# Antibody Fv substitutions at a helical site on HPV4 E6

The target is protein E6 of human papillomavirus 4, a small zinc-binding protein. Its site consists of largely hydrophobic helical surfaces, with charged residues and a short loop alongside.

Target sequence: MADGRPATLDDFCRRFDISFFDLRLTCIFCSHTVDLADLALFYLKKLSLVFRGNCYYACCSECLRLSALFEQENYFQCSIKAVHLEEIAQKKIKEICIRCICCLRLLDIVEKLDLLYSDETCYLIRGLWRGYCRNCIRKQ

Starting antibody Fv: VH: QVQLVQSGAEVKKPGASVKVSCKAFGYTFTDYLRHWVRQAPGQGLEWVGWIRPRRGNTNYAQKFQGRVTMTRDTSISTAYMELSRLRSDDTAVYYCARVDEIIFYLDIWGQGTMVTVSS VL: DIQMTQSPSSVSASVGDRVTIACRASESIFILLNWYQQRPGKAPQLLIYAADNLPSGVPSRFSGSGSGTDFTLTINSLQPEDFATYYCQQFGSSRLTFGGGTKLEIK

Co-folded model of the target and the binder:
């Protein structure tokens, strides 16, 4: 809770009356300005802005990919077949937040059901569930 | 449930003005941009401009600069487009659309308002 | 402004056919392109956003692809309700533009 501080890119634009095209946000990892293409991807992935030192930060796509790899390598906890996920999480599949293990995209309901029906593996990394999205599954 | 309802068809003479309304239902009016797009008979789509309902600020296509004014009334969740100094080539169906703040997709469209400009 | 060129301007096809519609931008717009379907006498409807994203409620026979300057909308196994005009729309700049449209007609 940011006590009225925007957490999403669209709320940031509305609150500060900034056009998407005028956005100038710094990547929290590499400190470079995130270009508009990467800001669009950040938004499509439903990622949250970080407020630190009285500044708002986003993340560029390359740093997102690198951070996902870093988390997988350093914070991997376990893996299970997706058919067991609802029992372990004690939630219905539509209520379970799963991000792509490669690109951090939030999986939609169709992608989650595909994990179940295709006997795919889900990974627990830093306390959160990951699986392959439809775009990254083809790279297996 | 979510919909945009526009005012009725208008017939105008050259040189007159027209004001089209677009009322929002089923969502928070101030959370989305409102775009206006027109379509001349048998022609493609042409962007006119947008308004941000929360603040009332606007952006117009260069072709319409100086002739179009977009306003809104947040108390009744309604956006307006006024086009002045009408010409015969302004004859078109005028659509309003709800637009995402970042990706600029027009996900909900009004039914359209036919504006006919004839002598 | 960024110009959008659609091809073909019209296409005739039969129910069950696979149809591909192309859209080309005058400069790179990455994935910042949306597709709309307009049935005769109706307002346009969002079909695909950000090149390849399918909104809830849009049939899976529709797909989008491309990045940079060249984009494609594909309809697999045409249905009677798919006979309409299709438009691409760029948001690579603050001045939005649409392609000229592709009319899909029943053969």
């Amino acid at each position: 809770m940011a006590d009225g501080r925007p957490a999403t890119l669209d709320d940031f634009c509305r609150r500060f009356d900034i056009s998407f095209f005028d956005l100038r946000l710094t990547c929290i990892f590499c400190s470079h300005t995130v270009d508009l293409a990467d800001l669009a991807l950040f938004y499509l992935k439903k990622l949250s802005l970080v407020f630190r030192g009285n500044c708002y930060y986003a993340c560029c796509s390359e740093c997102l990919r690198l951070s996902a790899l870093f988390e997988q390598e350093n914070y991997f906890q376990c893996s299970i077949k997706a058919v067991h996920l609802e029992e372990i999480a004690q939630k219905k599949i539509k209520e379970i937040c799963i991000r792509c293990i490669c690109c951090l995209r939030l999986l939609d309901i169709v992608e989650k059901l595909d994990l179940l029906y295709s006997d795919e593996t889900c990974y627990l990394i830093r306390g959160l569930w990951r699986g392959y999205c439809r775009n990254c599954i083809r790279k297996q | 449930q979510v919909q945009l309802v526009q005012s009725g068809a208008e017939v105008k003479k050259p040189g007159a003005s027209v004001k089209v309304s677009c009322k929002a239902f089923g969502y928070t009016f101030t959370d989305y941009l409102r775009h206006w797009v027109r379509q001349a008979p048998g022609q493609g789509l042409e962007w006119v401009g947008w308004i941000r309902p929360r603040r009332g600020n606007t952006n117009y296509a260069q072709k319409f600069q100086g002739r179009v004014t977009m306003t809104r009334d947040t108390s009744i969740s309604t956006a307006y487009m006024e086009l002045s100094r009408l010409r015969s080539d302004d004859t078109a169906v005028y659509y309003c659309a709800r637009v995402d703040e970042i990706i600029f997709y027009l996900d909900i469209w009004g039914q359209g308002t036919m504006v006919t400009v004839s002598s | 402004d960024i110009q959008m060129t659609q091809s073909p301007s019209s296409v005739s096809a039969s129910v069950g056919d696979r149809v591909t519609i192309a859209c080309r931008a005058s400069e790179s717009i990455f994935i910042l392109l949306n597709w709309y379907q307009q049935r005769p006498g109706k307002a346009p409807q969002l079909l695909i956003y950000a090149a390849d994203n399918l909104p809830s409620g849009v049939p899976s026979r529709f797909s989008g692809s491309g990045s940079g300057t060249d984009f494609t909308l594909t309809i697999n196994s045409l249905q009677p309700e798919d006979f309409a005009t299709y438009y691409c729309q760029q948001f690579g700049s603050s001045r939005l533009t649409f392609g000229g449209g592709t009319k899909l007609e029943i053969k």

Antibody residues are labelled HC (heavy chain) or LC (light chain) and numbered sequentially along each chain; unlabelled residues belong to E6. Initially, CDR-H2 faces Arg14 and Asp17, CDR-H3 covers Leu9, Phe20, Phe21 and Tyr43, and the light chain meets Ala37, Leu41 and Leu44.

All structures and binding outcomes here are computed, not measured. Each candidate is built on and compared with the reference, the best design so far.

## HC Asn57 to Arg and HC Ile103 to Leu

HC Asn57 grazes Asp17, while HC Ile103 rests against Ala40, Tyr43 and Leu44. With both replaced, computed binding goes up, and this candidate becomes the reference.

HC Arg57 lies against Asp17 and hydrogen-bonds to its backbone, and HC Leu103 retains Tyr43 and Leu44. Arginine's reach toward the acidic loop may help, although neither substitution is tested alone.

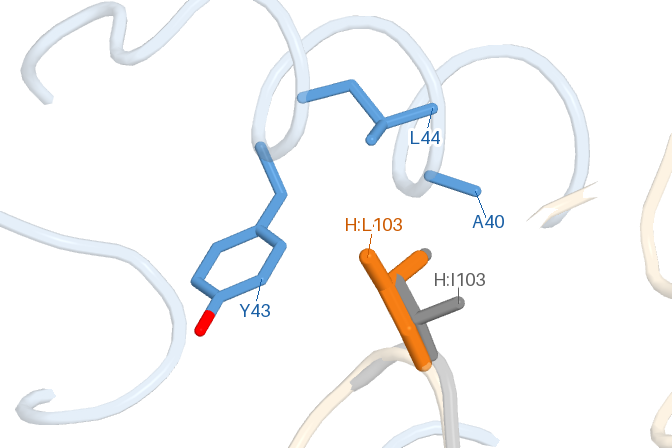
HC Ile103 to Leu beside Ala40, Tyr43 and Leu44, with the old side chain gray, the new one orange and target residues blue. The close-ups each come from a single predicted structure, whose polar contacts are dashed; the text goes by what most predictions agree on, which may be fewer bonds.

## HC Ile102 to Met and HC Phe104 to Ile

HC Ile102 sits among Leu9, Asp10, Phe20 and Tyr43, and HC Phe104 meets Phe20 and Phe21. By the model, the candidate is far less likely to bind and is set aside. No reliable complex emerges, possibly because two neighbouring hydrophobic contacts change shape at once.

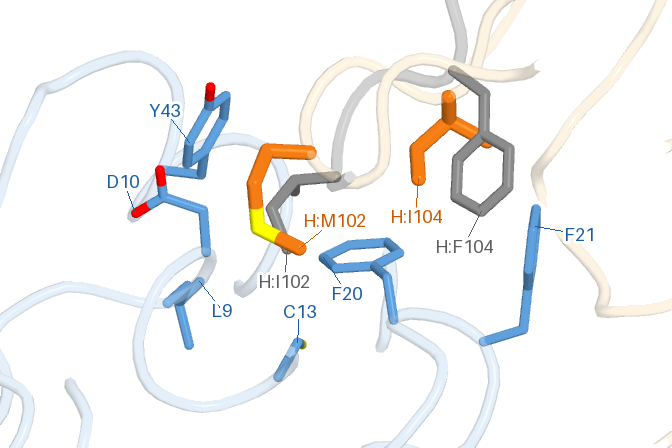
HC Ile102 to Met and HC Phe104 to Ile near Leu9, Phe20, Phe21 and Tyr43.

## LC Ile31 to Phe and LC Ser94 to Pro

LC Ile31 now only skims Leu41 and Leu44, and LC Ser94 contacts Phe21. Computed binding rises, and both substitutions are carried forward.

LC Phe31 spans Ala37, Ala40, Leu41 and Leu44, while LC Phe30 gives up Leu41. LC Pro94 stays on Phe21. The new aromatic ring plausibly fills the space over the helix's two small alanines.

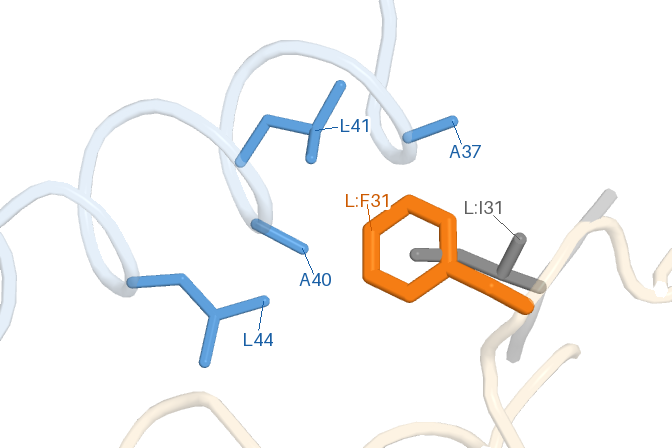
LC Ile31 to Phe beside Ala37, Ala40, Leu41 and Leu44.

## HC Arg57 to Val and LC Phe31 to Met

In this reference, HC Arg57 engages Asp17 and forms a salt bridge with Asp22, and LC Phe31 covers the hydrophobic helix. Computed binding is about the same, so the reference stands.

HC Val57 hardly reaches Asp17, but HC Arg55 gains a salt bridge there, which may compensate. LC Met31 preserves packing against Ala40 and Leu41.

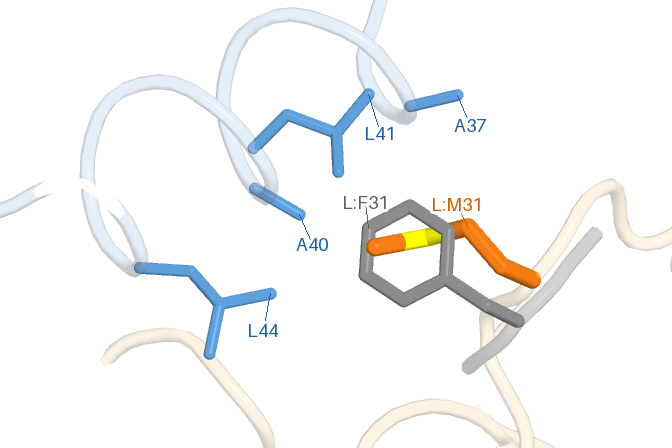
LC Phe31 to Met beside Ala37, Ala40, Leu41 and Leu44.

## LC Phe31 to Ile and LC Ser93 to Met

LC Phe31 lies along the helix from Ala37 to Leu44, whereas LC Ser93 only brushes Phe21. The pair lowers computed binding and is dropped.

LC Ile31 scarcely reaches Leu41 and Leu44, and LC Met93 remains peripheral. Lost helix coverage is the likely cause, since isoleucine is shorter than phenylalanine or methionine.

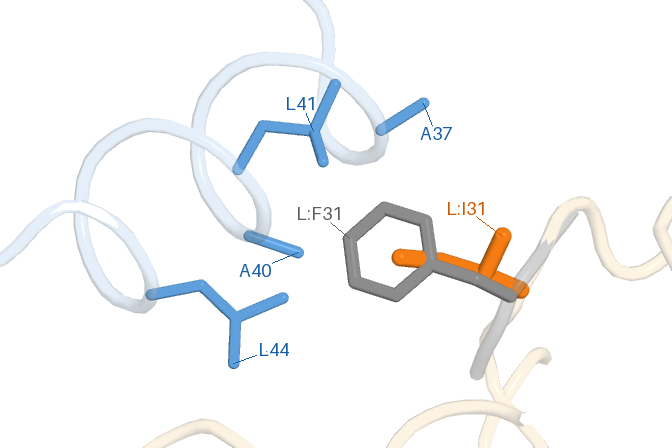
LC Phe31 to Ile beside Ala37, Ala40, Leu41 and Leu44.

## HC Arg54 to Asp and LC Ser93 to Phe

Both original contacts are marginal: HC Arg54 with Arg14 and Arg15, and LC Ser93 with Phe21. Computed binding falls sharply, and neither substitution is kept. The antibody has no dependable placement, a result those faint contacts do not explain.

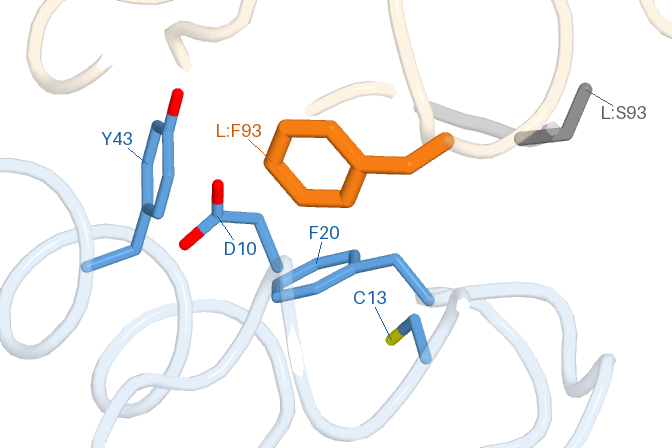
LC Ser93 to Phe, with the reference overlaid on the candidate's pose, near Asp10, Cys13, Phe20 and Tyr43.

## HC Ile102 to Glu and LC Leu32 to Val

HC Ile102 occupies the patch formed by Leu9, Asp10, Phe20 and Tyr43, and LC Leu32 grazes Ala40. The model finds this candidate much less likely to bind, leaving the reference in place. Its pose is uncertain, but burying a carboxylate among hydrophobic residues and beside Asp10 is probably costly.

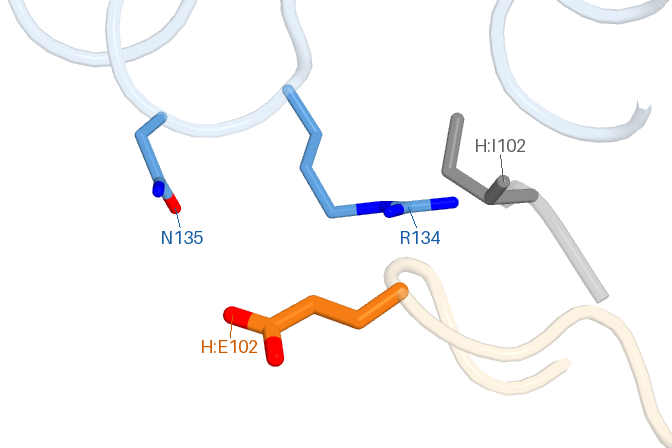
HC Ile102 to Glu, with the reference overlaid on the candidate's pose, near Arg134 and Asn135.

## HC Arg54 to Gln and HC Asp100 to Met

HC Arg54 sits at the edge of Arg14 and Arg15, while HC Asp100 hydrogen-bonds to Tyr43. Computed binding goes down, and the pair is discarded.

HC Gln54 settles against Arg14, but HC Met100 hardly meets Tyr43, and LC Tyr49 and LC Ala50 lose Leu44. The missing hydrogen bond may have helped seat the antibody on this helix.

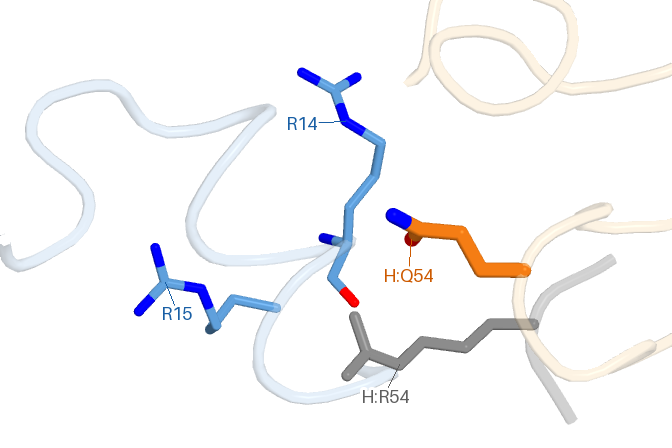
HC Arg54 to Gln beside Arg14 and Arg15.

## HC Arg55 to Ser and HC Phe104 to Leu

HC Arg55 leans on Asp17, and HC Phe104 on Phe20 and Phe21. Replacing them leaves computed binding essentially level, and the reference is retained.

HC Ser55 hydrogen-bonds to Asp17, and HC Leu104 keeps Phe21, suggesting that neither the original charge nor the ring is essential.

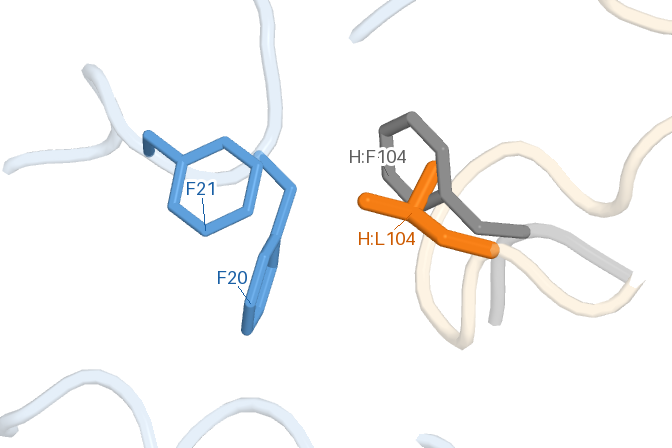
HC Phe104 to Leu beside Phe20 and Phe21.

## HC Arg52 to His, HC Asp100 to Tyr and HC Ile102 to Phe

HC Arg52 forms a salt bridge with Asp17 and hydrogen-bonds to the backbone of Cys13 and Ile18. HC Asp100 bonds to Tyr43, and HC Ile102 fills the adjacent hydrophobic patch. Computed binding drops steeply, and nothing is carried forward.

The model cannot place the antibody confidently. Lost polar bonds and crowding by larger rings could both contribute.

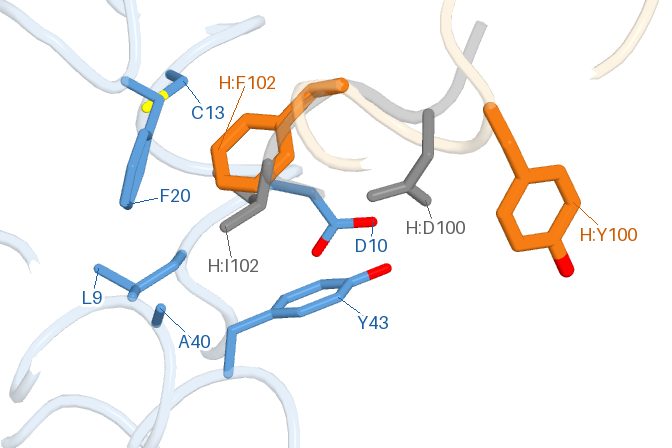
HC Ile102 to Phe and HC Asp100 to Tyr near Leu9, Asp10, Phe20 and Tyr43.

## HC Arg52 to Lys and LC Gly92 to Asp

HC Arg52 links Cys13, Asp17 and Ile18, while LC Gly92 skims Phe21. This candidate is less likely to bind, by the model, and is not retained.

Of those links, HC Lys52 keeps only the Ile18 backbone bond, and LC Asp92 brings charge near Phe21 and Leu36. Either could outweigh the salt bridges gained elsewhere; lysine lacks arginine's broad array of hydrogen-bond donors.

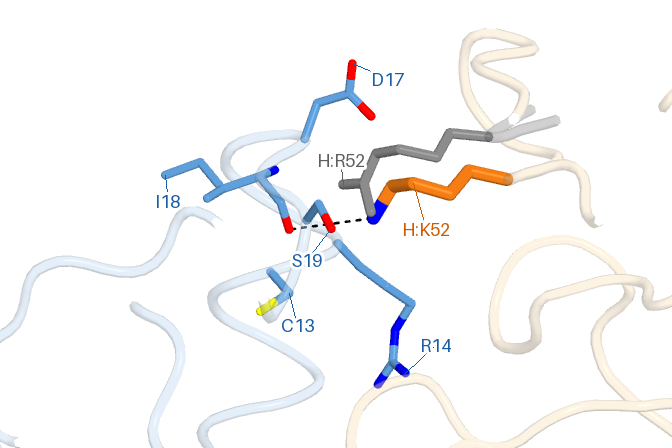
HC Arg52 to Lys near Cys13, Asp17 and Ile18.

## HC Glu101 to Pro and LC Phe30 to Lys

HC Glu101 contacts Asp10 and Cys13, and LC Phe30 contacts Ala37. Computed binding hardly moves, so the reference stays.

HC Pro101 keeps only Asp10, while LC Lys30 retains Ala37 and adds a salt bridge with Asp35. Gains and losses may cancel.

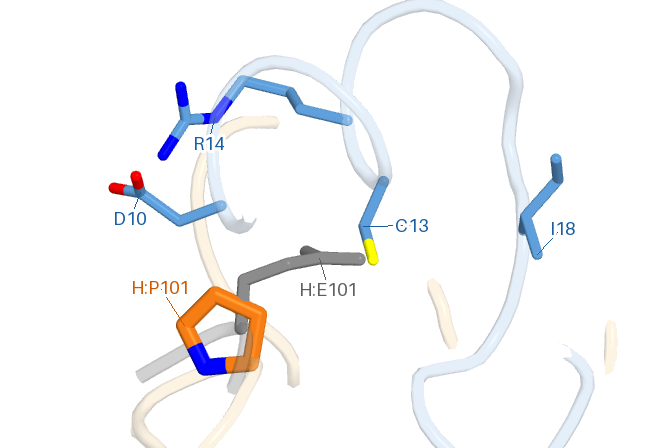
HC Glu101 to Pro near Asp10, Cys13, Arg14 and Ile18.

## HC Arg54 to Ser, HC Phe104 to Gln and LC Gly92 to Tyr

HC Arg54 brushes Arg14 and Arg15, HC Phe104 meets Phe20 and Phe21, and LC Gly92 just reaches Phe21. Computed binding goes up slightly, making this the reference.

HC Ser54 has no stable contact, HC Gln104 keeps Phe21, and LC Tyr92 gains Leu36. The added packing, or less positive charge near the target's arginines, may account for the small gain.

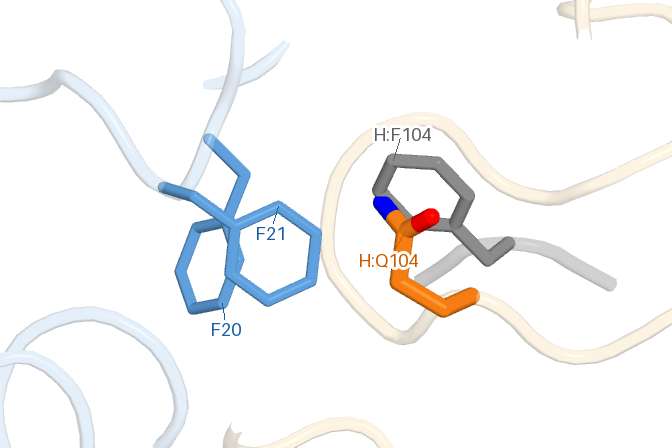
HC Phe104 to Gln beside Phe20 and Phe21.

## HC Trp50 to Gly and LC Pro94 to Tyr

HC Trp50 grazes Ser19, and LC Pro94 rests on Phe21. The model rates the candidate about as likely to bind as the reference, which is kept.

HC Gly50 makes no lasting contact, and LC Tyr94 still meets Phe21, which appears to accept varied partners here.

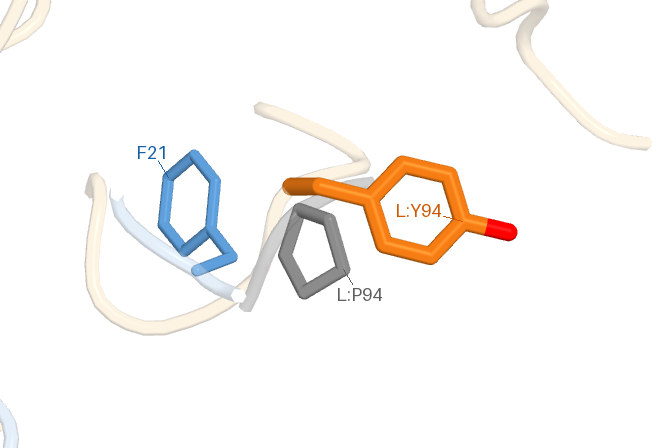
LC Pro94 to Tyr beside Phe21.

## HC Arg57 to Lys, HC Glu101 to Asp and HC Gln104 to Val

HC Arg57 now forms a salt bridge with Asp17, HC Glu101 touches Asp10 and Cys13, and HC Gln104 touches Phe21. Computed binding declines, and the set is dropped.

HC Lys57 keeps the backbone bond to Asp17 without the salt bridge, HC Asp101 trades Cys13 for a salt bridge with Arg14, and HC Val104 retains Phe21. The cause is unclear, particularly as HC Val57 is tolerated in an earlier candidate.

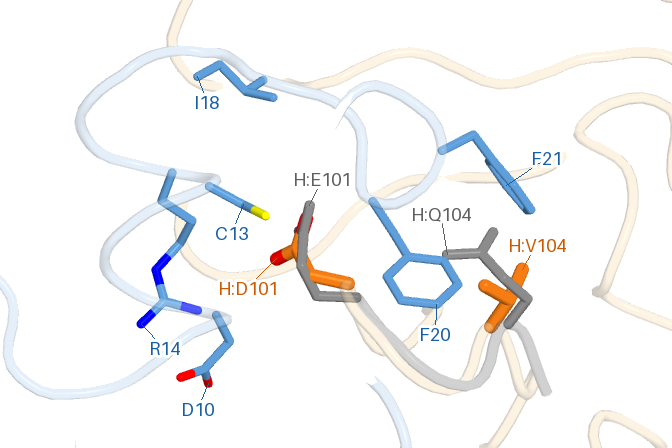
HC Glu101 to Asp and HC Gln104 to Val near Asp10, Cys13, Arg14 and Phe21.

## HC Glu101 to Pro and LC Phe91 to Ala

HC Glu101 lies against Asp10 and Cys13, and LC Phe91 against Phe20. Together the substitutions reduce computed binding and are not adopted.

HC Pro101 keeps Asp10, while LC Ala91 loses Phe20 and only skims Phe21. Because the same proline is tolerated alongside LC Lys30, the missing aromatic ring is the likelier cause.

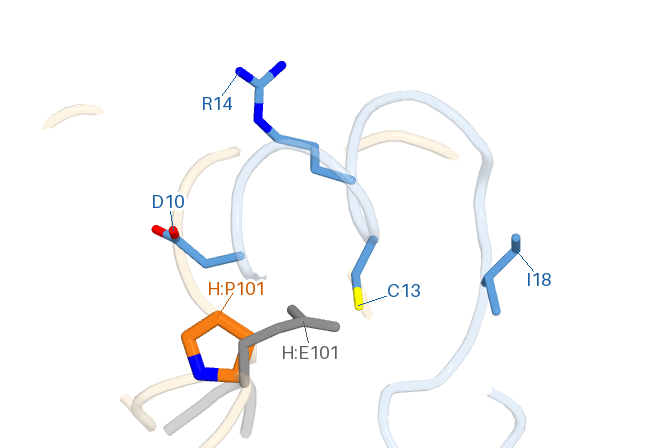
HC Glu101 to Pro beside Asp10, Cys13, Arg14 and Ile18.

## HC Asp31 to Trp, HC Arg57 to Asn and HC Ile102 to Glu

The backbone of HC Asp31 bonds to Arg14, HC Arg57 holds Asp17, and HC Ile102 nestles among Leu9, Asp10, Phe20 and Tyr43. Binding becomes far less likely, by the model, and the reference is unchanged. No trustworthy pose results, as with the earlier HC Glu102 candidate, again suggesting that this patch disfavors negative charge.

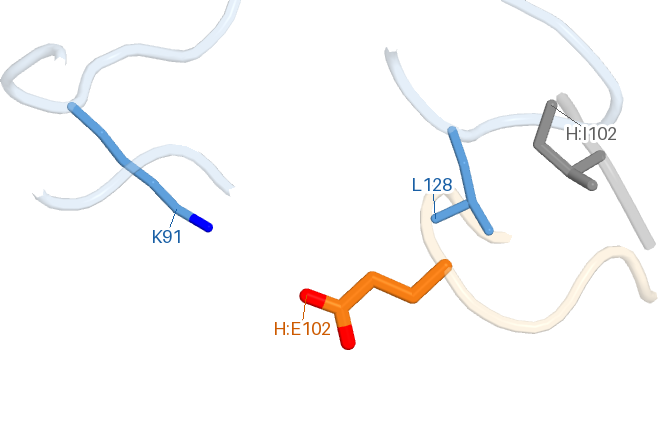
HC Ile102 to Glu, with the reference overlaid on the candidate's pose, near Lys91 and Leu128.

## HC Glu101 to Lys, HC Leu103 to Ile and HC Gln104 to Ile

HC Glu101 meets Asp10 and Cys13, HC Leu103 covers Ala40, Tyr43 and Leu44, and HC Gln104 meets Phe21. Computed binding goes down by a large margin, and the candidate is set aside.

HC Lys101 lies near the like-charged Arg14, HC Ile103 loses Ala40, and HC Ile104 moves onto Phe20, Ala40 and Tyr43. New backbone bonds to Tyr43 also suggest that CDR-H3 has shifted, perhaps through charge repulsion.

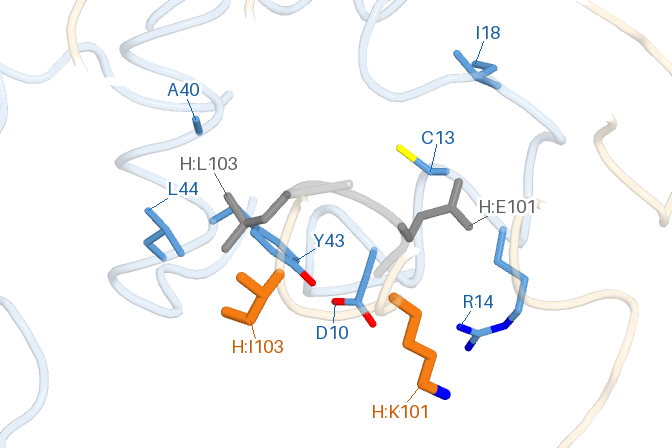
HC Glu101 to Lys and HC Leu103 to Ile near Asp10, Arg14, Tyr43 and Leu44.

## The final design and what the predictions favor

The best design overall carries HC Arg54 to Ser, HC Asn57 to Arg, HC Ile103 to Leu, HC Phe104 to Gln, LC Ile31 to Phe, LC Gly92 to Tyr and LC Ser94 to Pro. Its computed binding is far above that of the start, and its interface is confidently modelled.

Final sequence: VH: QVQLVQSGAEVKKPGASVKVSCKAFGYTFTDYLRHWVRQAPGQGLEWVGWIRPSRGRTNYAQKFQGRVTMTRDTSISTAYMELSRLRSDDTAVYYCARVDEILQYLDIWGQGTMVTVSS VL: DIQMTQSPSSVSASVGDRVTIACRASESIFFLLNWYQQRPGKAPQLLIYAADNLPSGVPSRFSGSGSGTDFTLTINSLQPEDFATYYCQQFYSPRLTFGGGTKLEIK

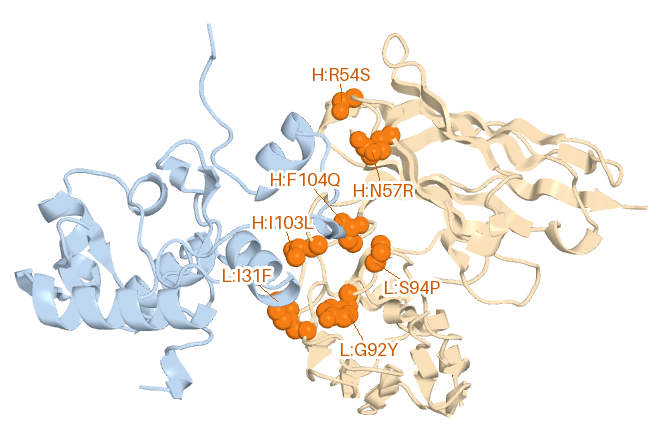
The final complex, with E6 pale blue, the antibody pale orange and side chains that differ from the start as orange spheres.

The predictions favor a hydrophobic centre: HC Ile102 among Leu9, Phe20 and Tyr43, HC Leu103 on Tyr43 and Leu44, and an aromatic LC Phe91 on Phe20. The helix face around Ala40 and Leu41 suits a far-reaching nonpolar residue at LC 31, such as phenylalanine or methionine, and LC Tyr92 extends coverage to Leu36.

Around this centre, they favor HC Asp100 bonded to Tyr43 and arginines facing the Asp17 loop, notably HC Arg52, with HC Arg57 more replaceable. HC 50, HC 55, LC 30 and LC 94 allow variety, and HC 104 accepts phenylalanine, leucine or glutamine.

They argue against glutamate at HC 102, and possibly methionine or phenylalanine there, as well as positive charge at HC 101, a small residue at LC 91 and beta-branched residues at HC 104. Each of these preferences is inferred from substitutions made in combination.